Interviewer: The target is a muconolactone isomerase domain-containing protein from Geotalea uraniireducens, and the binder is a nanobody, both numbered sequentially.

Target: MKAPGGEMLFLIIEKAIGQIPKEALEASGRCADYFAALKEKGKLKGNYHFAGIAGGAYILDVESNDELGETIIKSPFYKYTSRDIFPLMDERRLIEAEKIAAMN

Starting design: QVQLVESGGGLVQPGGSLRLSCVDSRSIDDRILDNWYRQAPGKERELVAALLVLNMTAYADSVKGRFTISRDNAKNTVYLQMRDLKPEDTAVYYCNLKRSGSETDSPWGQGTQVTVSS

Co-folded model of the target and the binder:
Amino acid sequence: MKAPGGEMLFLIIEKAIGQIPKEALEASGRCADYFAALKEKGKLKGNYHFAGIAGGAYILDVESNDELGETIIKSPFYKYTSRDIFPLMDERRLIEAEKIAAMN
Amino acid sequence: QVQLVESGGGLVQPGGSLRLSCVDSRSIDDRILDNWYRQAPGKERELVAALLVLNMTAYADSVKGRFTISRDNAKNTVYLQMRDLKPEDTAVYYCNLKRSGSETDSPWGQGTQVTVSS
């Protein structure tokens, strides 16, 4: 059963900042556990690696901008990466809004 | 039962190249990190290269720019491409497929000897 909540979806695209030091191995392990926990809580809706290059993309389902920010910053790998963040809109909601606008 | 088989080592002159392979008979899990370590006689095992989350990589300072870690999921194989080899790279090389936070669950393989000597 899908948990109720804020249902704000964000696409996050992450890339390395320069060379990653070897001490990041431990943080990488903690990051993998962190993302697994987010998935179990229903907060992580997709997690993808770029094909053929370093970096990846994931989708967060959060209730607020504050939760978004905290979730991203608390990642153990936060300091090693830069990111772009894109709010997402459900296609069905877009279609519905367009129908209403056409009636005006 | 995990069974890691390292191969590709050998005797090479300084400046030469080798590509090590590590084959794992089990399916690769997205939470299993791929690492190469090496151990010279009388020394502790040290991390050489790691494949991290998001296909990012990290290397020991002594090998940066010379070694490249990679993985071929279709073959369940992890590679360590070594270039510009130096005598100080002489060691037994081991791969390890550790799950995050579970260092005791991935037994070491036999390793593969790399000897760099003129």

How does the nanobody sit?

Designer: Mostly on its CDR2 loop. Binder L52 and V53 lie against a target helix around S28, L54 pairs backbones with target G55, and M56 lies among target K15, A16, I20, F77 and T81. Binder N35 and L47 touch target L25, while S100 in CDR3 hydrogen-bonds to target G29 and D33. All structures and outcomes here come from computational predictions, not measurements. Each step is compared with the template, the best design so far.

Interviewer: If the binder carries L33A/V53L/A58I, does binding get stronger?

Designer: No, predicted binding stays about the same, so the template stands. Binder I58 extends beyond target I20 to P21, K22, A24 and L25, but L53 loses target C31, and A33 only grazes L25. Gains and losses may cancel.

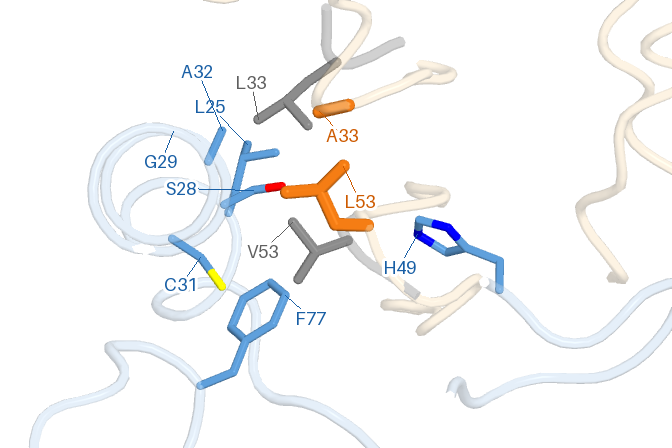
V53L and L33A near target L25, S28, A32 and F77, with old side chains gray, new ones orange and target residues blue. Throughout, dashed lines are the polar contacts of just the one model drawn; the description keeps to bonds found in a majority of the models.

Interviewer: With V53L alone, which direction does binding move?

Designer: Downward, in the prediction, and no reliable pose emerges. The binder's valine fits against target S28, C31, A32 and F77. The longer leucine may sit awkwardly there, something its companion mutations perhaps offset in the previous step.

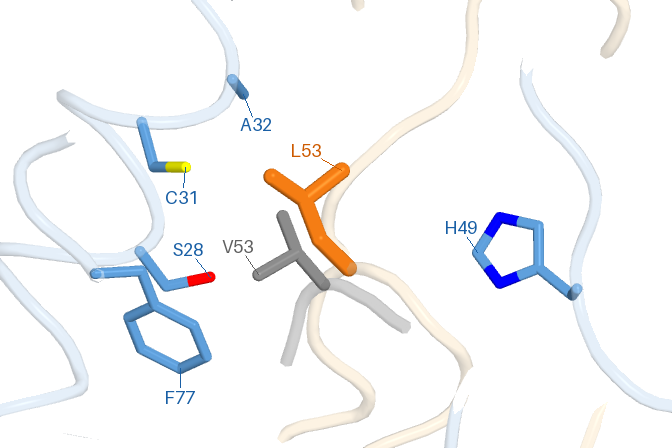
V53L beside target S28, C31, A32 and F77.

Interviewer: Where does L54A land relative to the template?

Designer: Far below it, without a trustworthy modelled pose. Binder L54 touches target G55 and G56. Alanine could still make the backbone hydrogen bond to G55, so the loss suggests that a substantial side chain matters too.

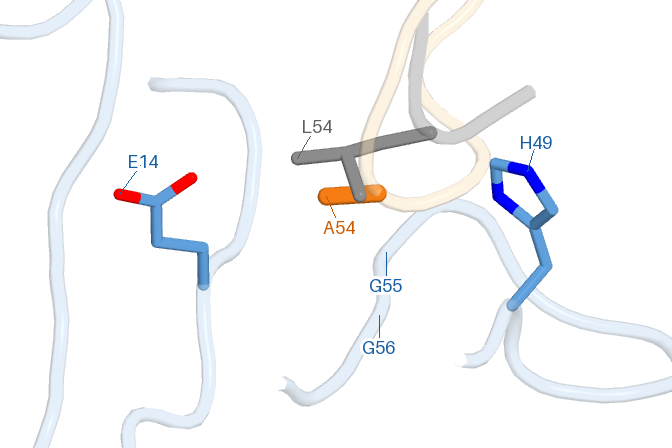
L54A beside target E14, H49, G55 and G56.

Interviewer: Imagine a version with L54R/M56Y/G101N. How does its affinity compare?

Designer: Predicted affinity is higher, and this becomes the template. Binder R54 keeps the backbone bond to target G55, adds a salt bridge with E14, and hydrogen-bonds to N47 and the Y48 backbone. Binder Y56 keeps methionine's neighbours, reaches target A54 and G55, and also hydrogen-bonds to E14. Binder N101 meets target G29, where glycine had no steady contact. Pairing the target's acid with a positive charge and a hydroxyl looks favorable, but no single mutation can take the credit.

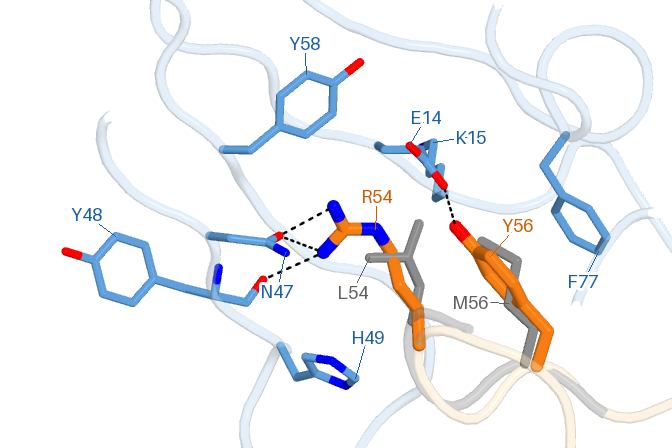
M56Y and L54R among target E14, K15, N47, Y48 and F77.

Interviewer: How would I32Y/N35D/Y56N change the interaction?

Designer: It is predicted to weaken, so we keep the template. Binder positions 32 and 35 still touch target A32 and L25, respectively. The short N56, however, retains only target I20 and loses the bond to E14. That emptied space is a plausible cause, though the other mutations may contribute.

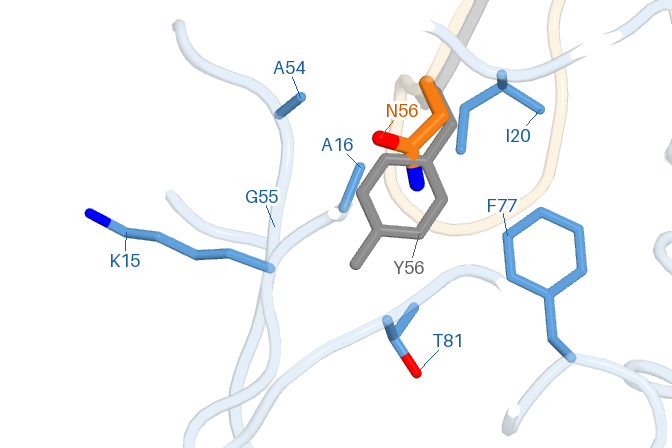
Y56N near target K15, A16, I20, F77 and T81.

Interviewer: I wonder whether L52I makes a weaker or a stronger binder.

Designer: A far weaker one, by prediction, with no dependable pose. Binder L52 rests on target L25 and S28. Isoleucine is the same size but branches nearer the backbone, so shape appears to matter beyond hydrophobicity.

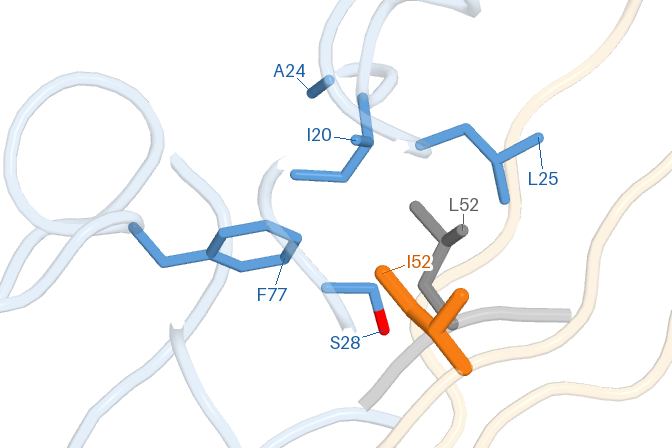
L52I beside target A24, L25, S28 and F77.

Interviewer: Would A58V strengthen binding?

Designer: Yes, it is predicted to, and it joins the template. The binder's alanine touches only target I20, while valine also reaches P21, K22 and L25, probably filling spare room where the target's loop enters the helix. Binder I32 also gains a backbone hydrogen bond to target S28.

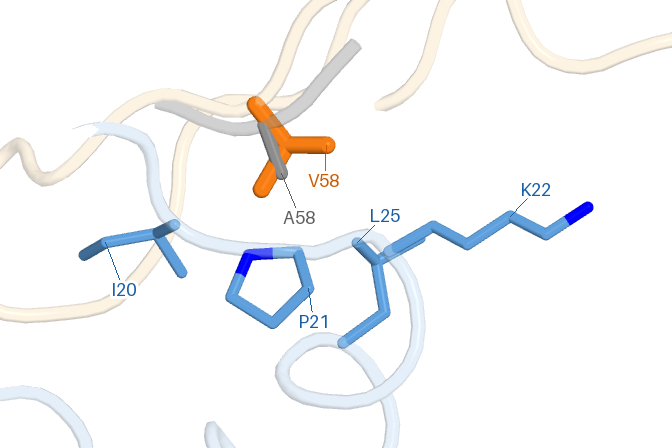
A58V beside target I20, P21, K22 and L25.

Interviewer: Suppose the template acquires S106P. Which way does binding go?

Designer: Upward, in the prediction, so it is carried forward. Neither residue at this CDR3 position steadily touches the target, so contacts don't explain the gain. Proline might stiffen the loop.

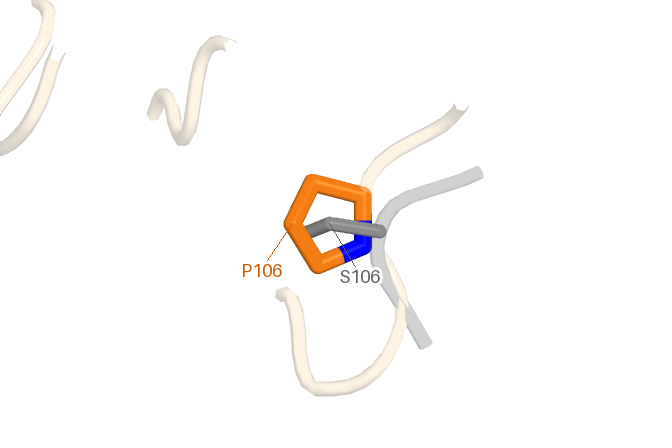
S106P, with no target residue close enough to draw.

Interviewer: Where does the I32V variant land?

Designer: Above the template in predicted binding, so it takes over. The binder's valine keeps the backbone bond to target S28 and the contact with G29, and adds target A32. Binder N101 also settles against target D33. A smaller hydrophobic side chain may let CDR1 sit more snugly on the helix.

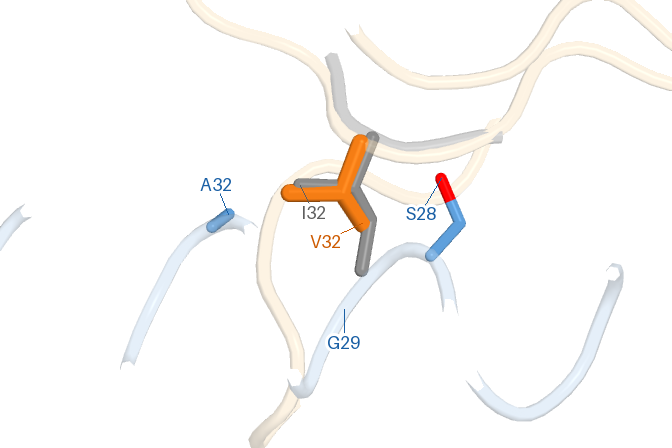
I32V beside target S28, G29 and A32.

Interviewer: How does affinity compare if the only difference is N35D?

Designer: It is computed to be lower, so asparagine stays. Either residue merely brushes target L25, so contacts offer little explanation. A charge beside that hydrophobic side chain may be costly.

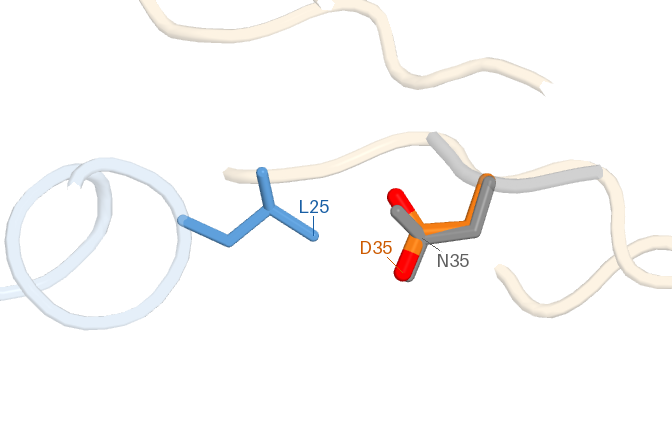
N35D near target L25.

Interviewer: What does N101D do to the interaction?

Designer: It weakens it, in the model, and is dropped. Binder N101 lies against target G29, R30 and D33, hydrogen-bonding to D33. Aspartate keeps G29 and R30 but loses that bond and puts a negative charge near D33, which probably repels it.

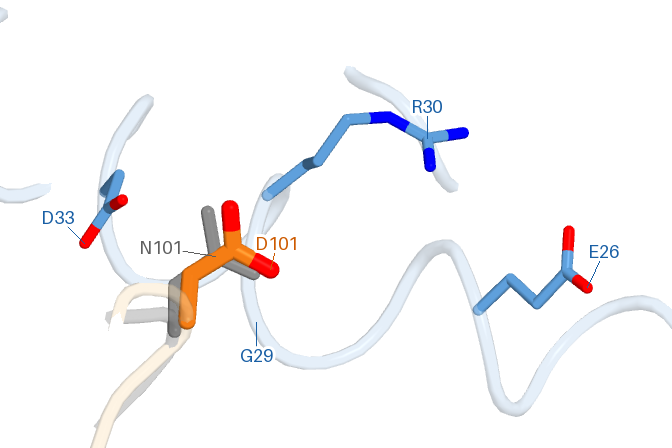
N101D among target E26, G29, R30 and D33.

Interviewer: Can you tell me whether L52F leaves the binder weaker or stronger?

Designer: Far weaker, as predicted, and no convincing pose appears. Binder L52 now nestles among target A24, L25, S28 and F77. A rigid aromatic ring is probably too bulky for that space.

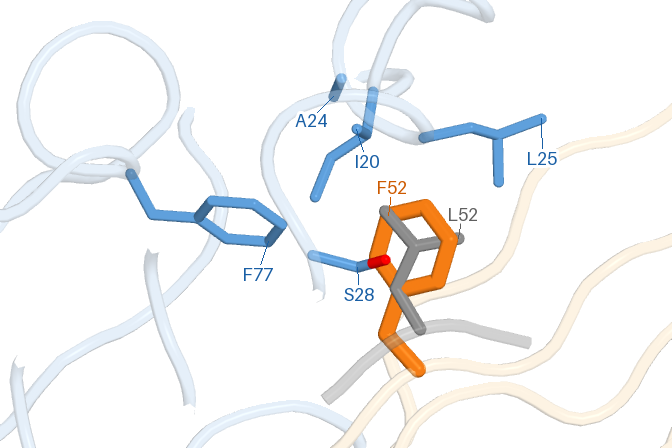
L52F beside target A24, L25, S28 and F77.

Interviewer: If the binder carries D29S, does it bind more strongly?

Designer: No, predicted binding is about the same, and the template stays. This CDR1 position makes no lasting target contact with either side chain, so its charge seems to matter little.

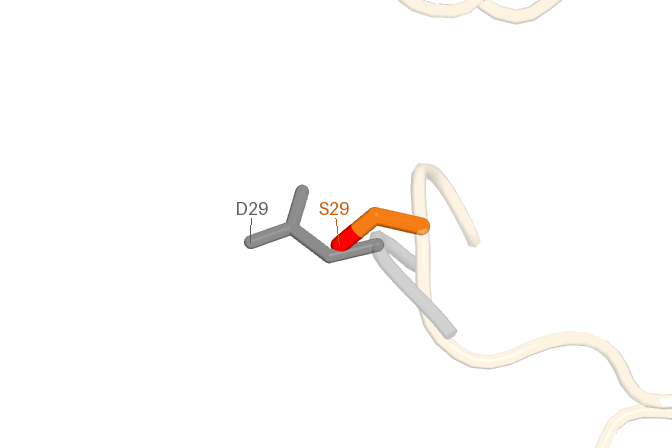
D29S, with no target residue in drawing range.

Interviewer: With R31A/N55D/T57N, which direction does binding move?

Designer: Probably nowhere; the prediction is flat, so none is kept. Binder position 31 stays clear of the target, while 55 only skims target A54 and 57 skims I20, before and after. All seem peripheral.

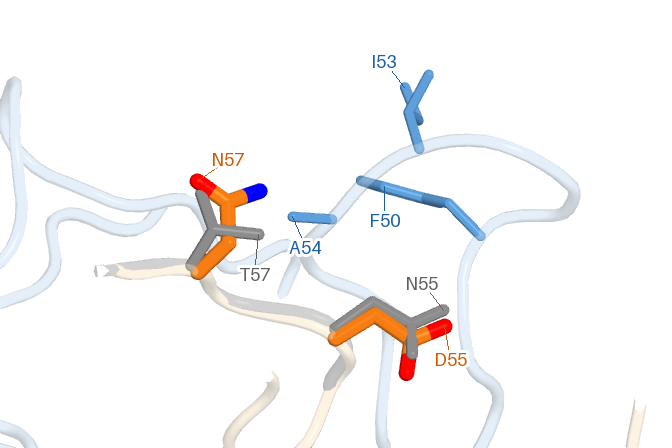
N55D and T57N near target F50, I53 and A54.

Interviewer: And where does T57N land by itself?

Designer: On par with the template in the prediction, so threonine stays. Both polar side chains hardly reach target I20, leaving little to gain or lose.

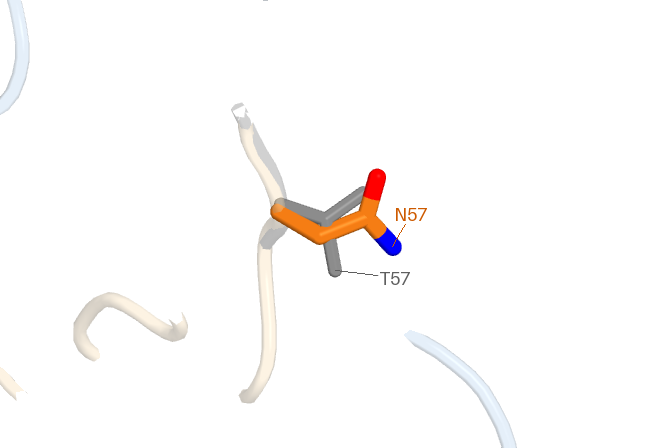
T57N, with no target residue near enough to show.

Interviewer: Picture a version with V32S/A50S/Y56M. How does its affinity compare?

Designer: Predicted affinity is far lower, so the template holds. Binder S32 loses valine's hold on the target helix, including the backbone bond to S28. Binder S50 still meets target L25, but with a polar group. Returning position 56 to methionine gives up target E14, A54 and G55, and binder N101 loses its bond to target D33. The blame can't be divided among the mutations.

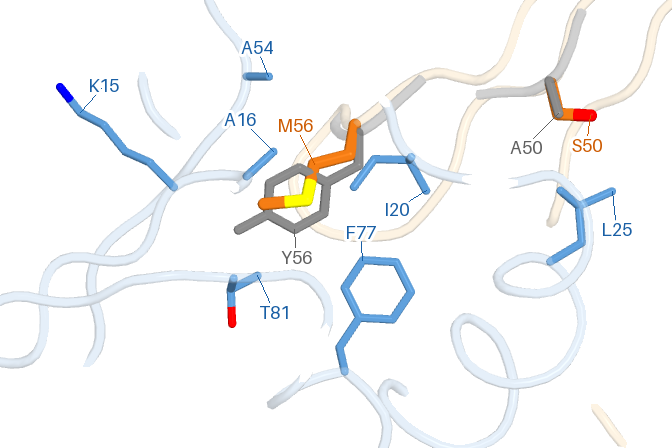
Y56M and A50S near target K15, I20, L25 and F77.

Interviewer: How would D105N change the interaction?

Designer: It likely wouldn't, going by the prediction, and it isn't kept. Neither the acid nor the amide at this CDR3 position makes steady contact with the target.

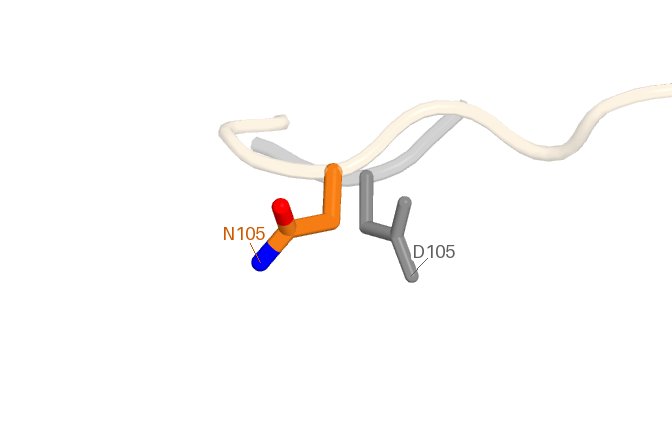
D105N, with no target residue close enough to appear.

Interviewer: I wonder whether Y56S/T57G/Y59R gives a weaker or stronger binder.

Designer: A far weaker one, in the prediction, with no credible pose. Binder T57 and Y59 have little or no target contact, whereas Y56 spans from target E14 to F77 and T81. Serine can't fill that space, making it the likeliest cause, though glycine could also loosen the loop.

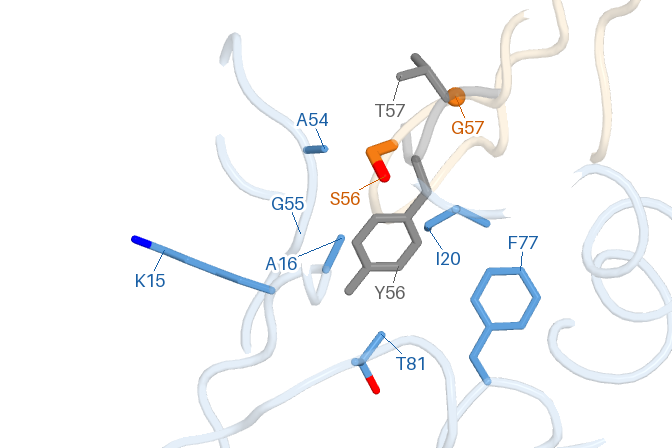
Y56S and T57G, laid onto the template's pose, near target K15, I20, F77 and T81.

Interviewer: Would L52V make binding stronger?

Designer: No, it is predicted to weaken sharply. The binder's valine keeps target L25, S28 and F77 but loses A24, and binder V58 slips away from target P21. Together with the isoleucine and phenylalanine results, this suggests the site needs leucine's particular reach and branching.

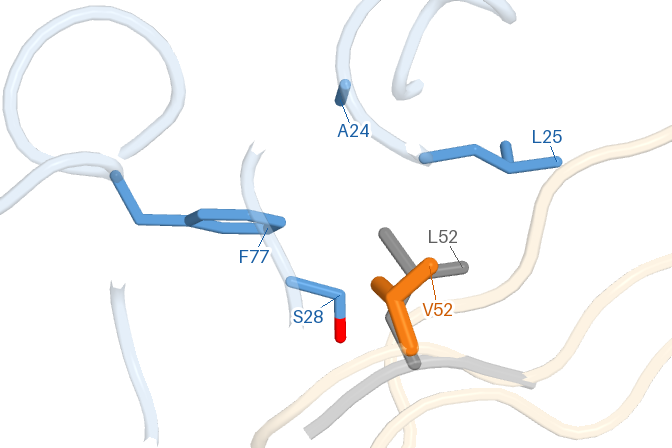
L52V beside target A24, L25, S28 and F77.

Interviewer: Which design comes out best overall?

Designer: The one carrying I32V/L54R/M56Y/A58V/G101N/S106P. Its predicted binding is far better than the starting design's, and its modelled interface is confident.

Final design: QVQLVESGGGLVQPGGSLRLSCVDSRSIDDRVLDNWYRQAPGKERELVAALLVRNYTVYADSVKGRFTISRDNAKNTVYLQMRDLKPEDTAVYYCNLKRSNSETDPPWGQGTQVTVSS

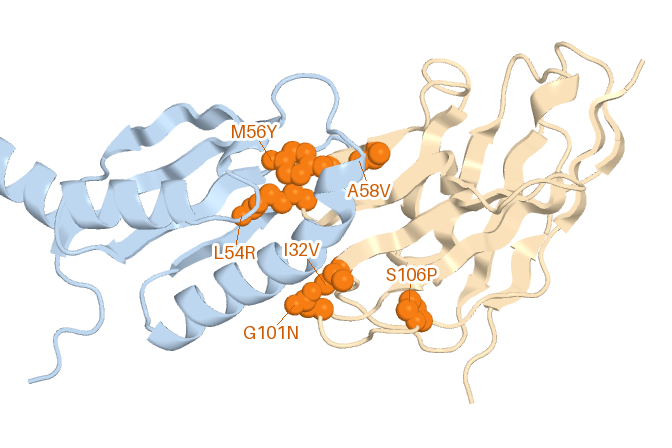
The final complex, with the target pale blue, the binder pale orange and side chains that differ from the start as orange spheres.

Interviewer: So what does this target want from a binder?

Designer: The predictions favor a closely fitted CDR2. Against the target's helix and neighbouring loops, that means leucine at binder position 52 and valines at 53 and 58. Toward target E14, they favor arginine at 54 and tyrosine at 56, long side chains combining surface contact with polar bonds, though their gain appears only jointly with N101. Along the helix, they favor valine at binder position 32 and a neutral hydrogen-bonding amide at 101, facing target D33. Proline at 106 helps for reasons the contacts don't show, and binder positions 29, 31, 55, 57 and 105 tolerate the mutations tried.

They disfavor reshaping L52, enlarging V53 on its own, shortening the side chain at 54 or, probably, 56, and placing an acid at binder position 35 or 101.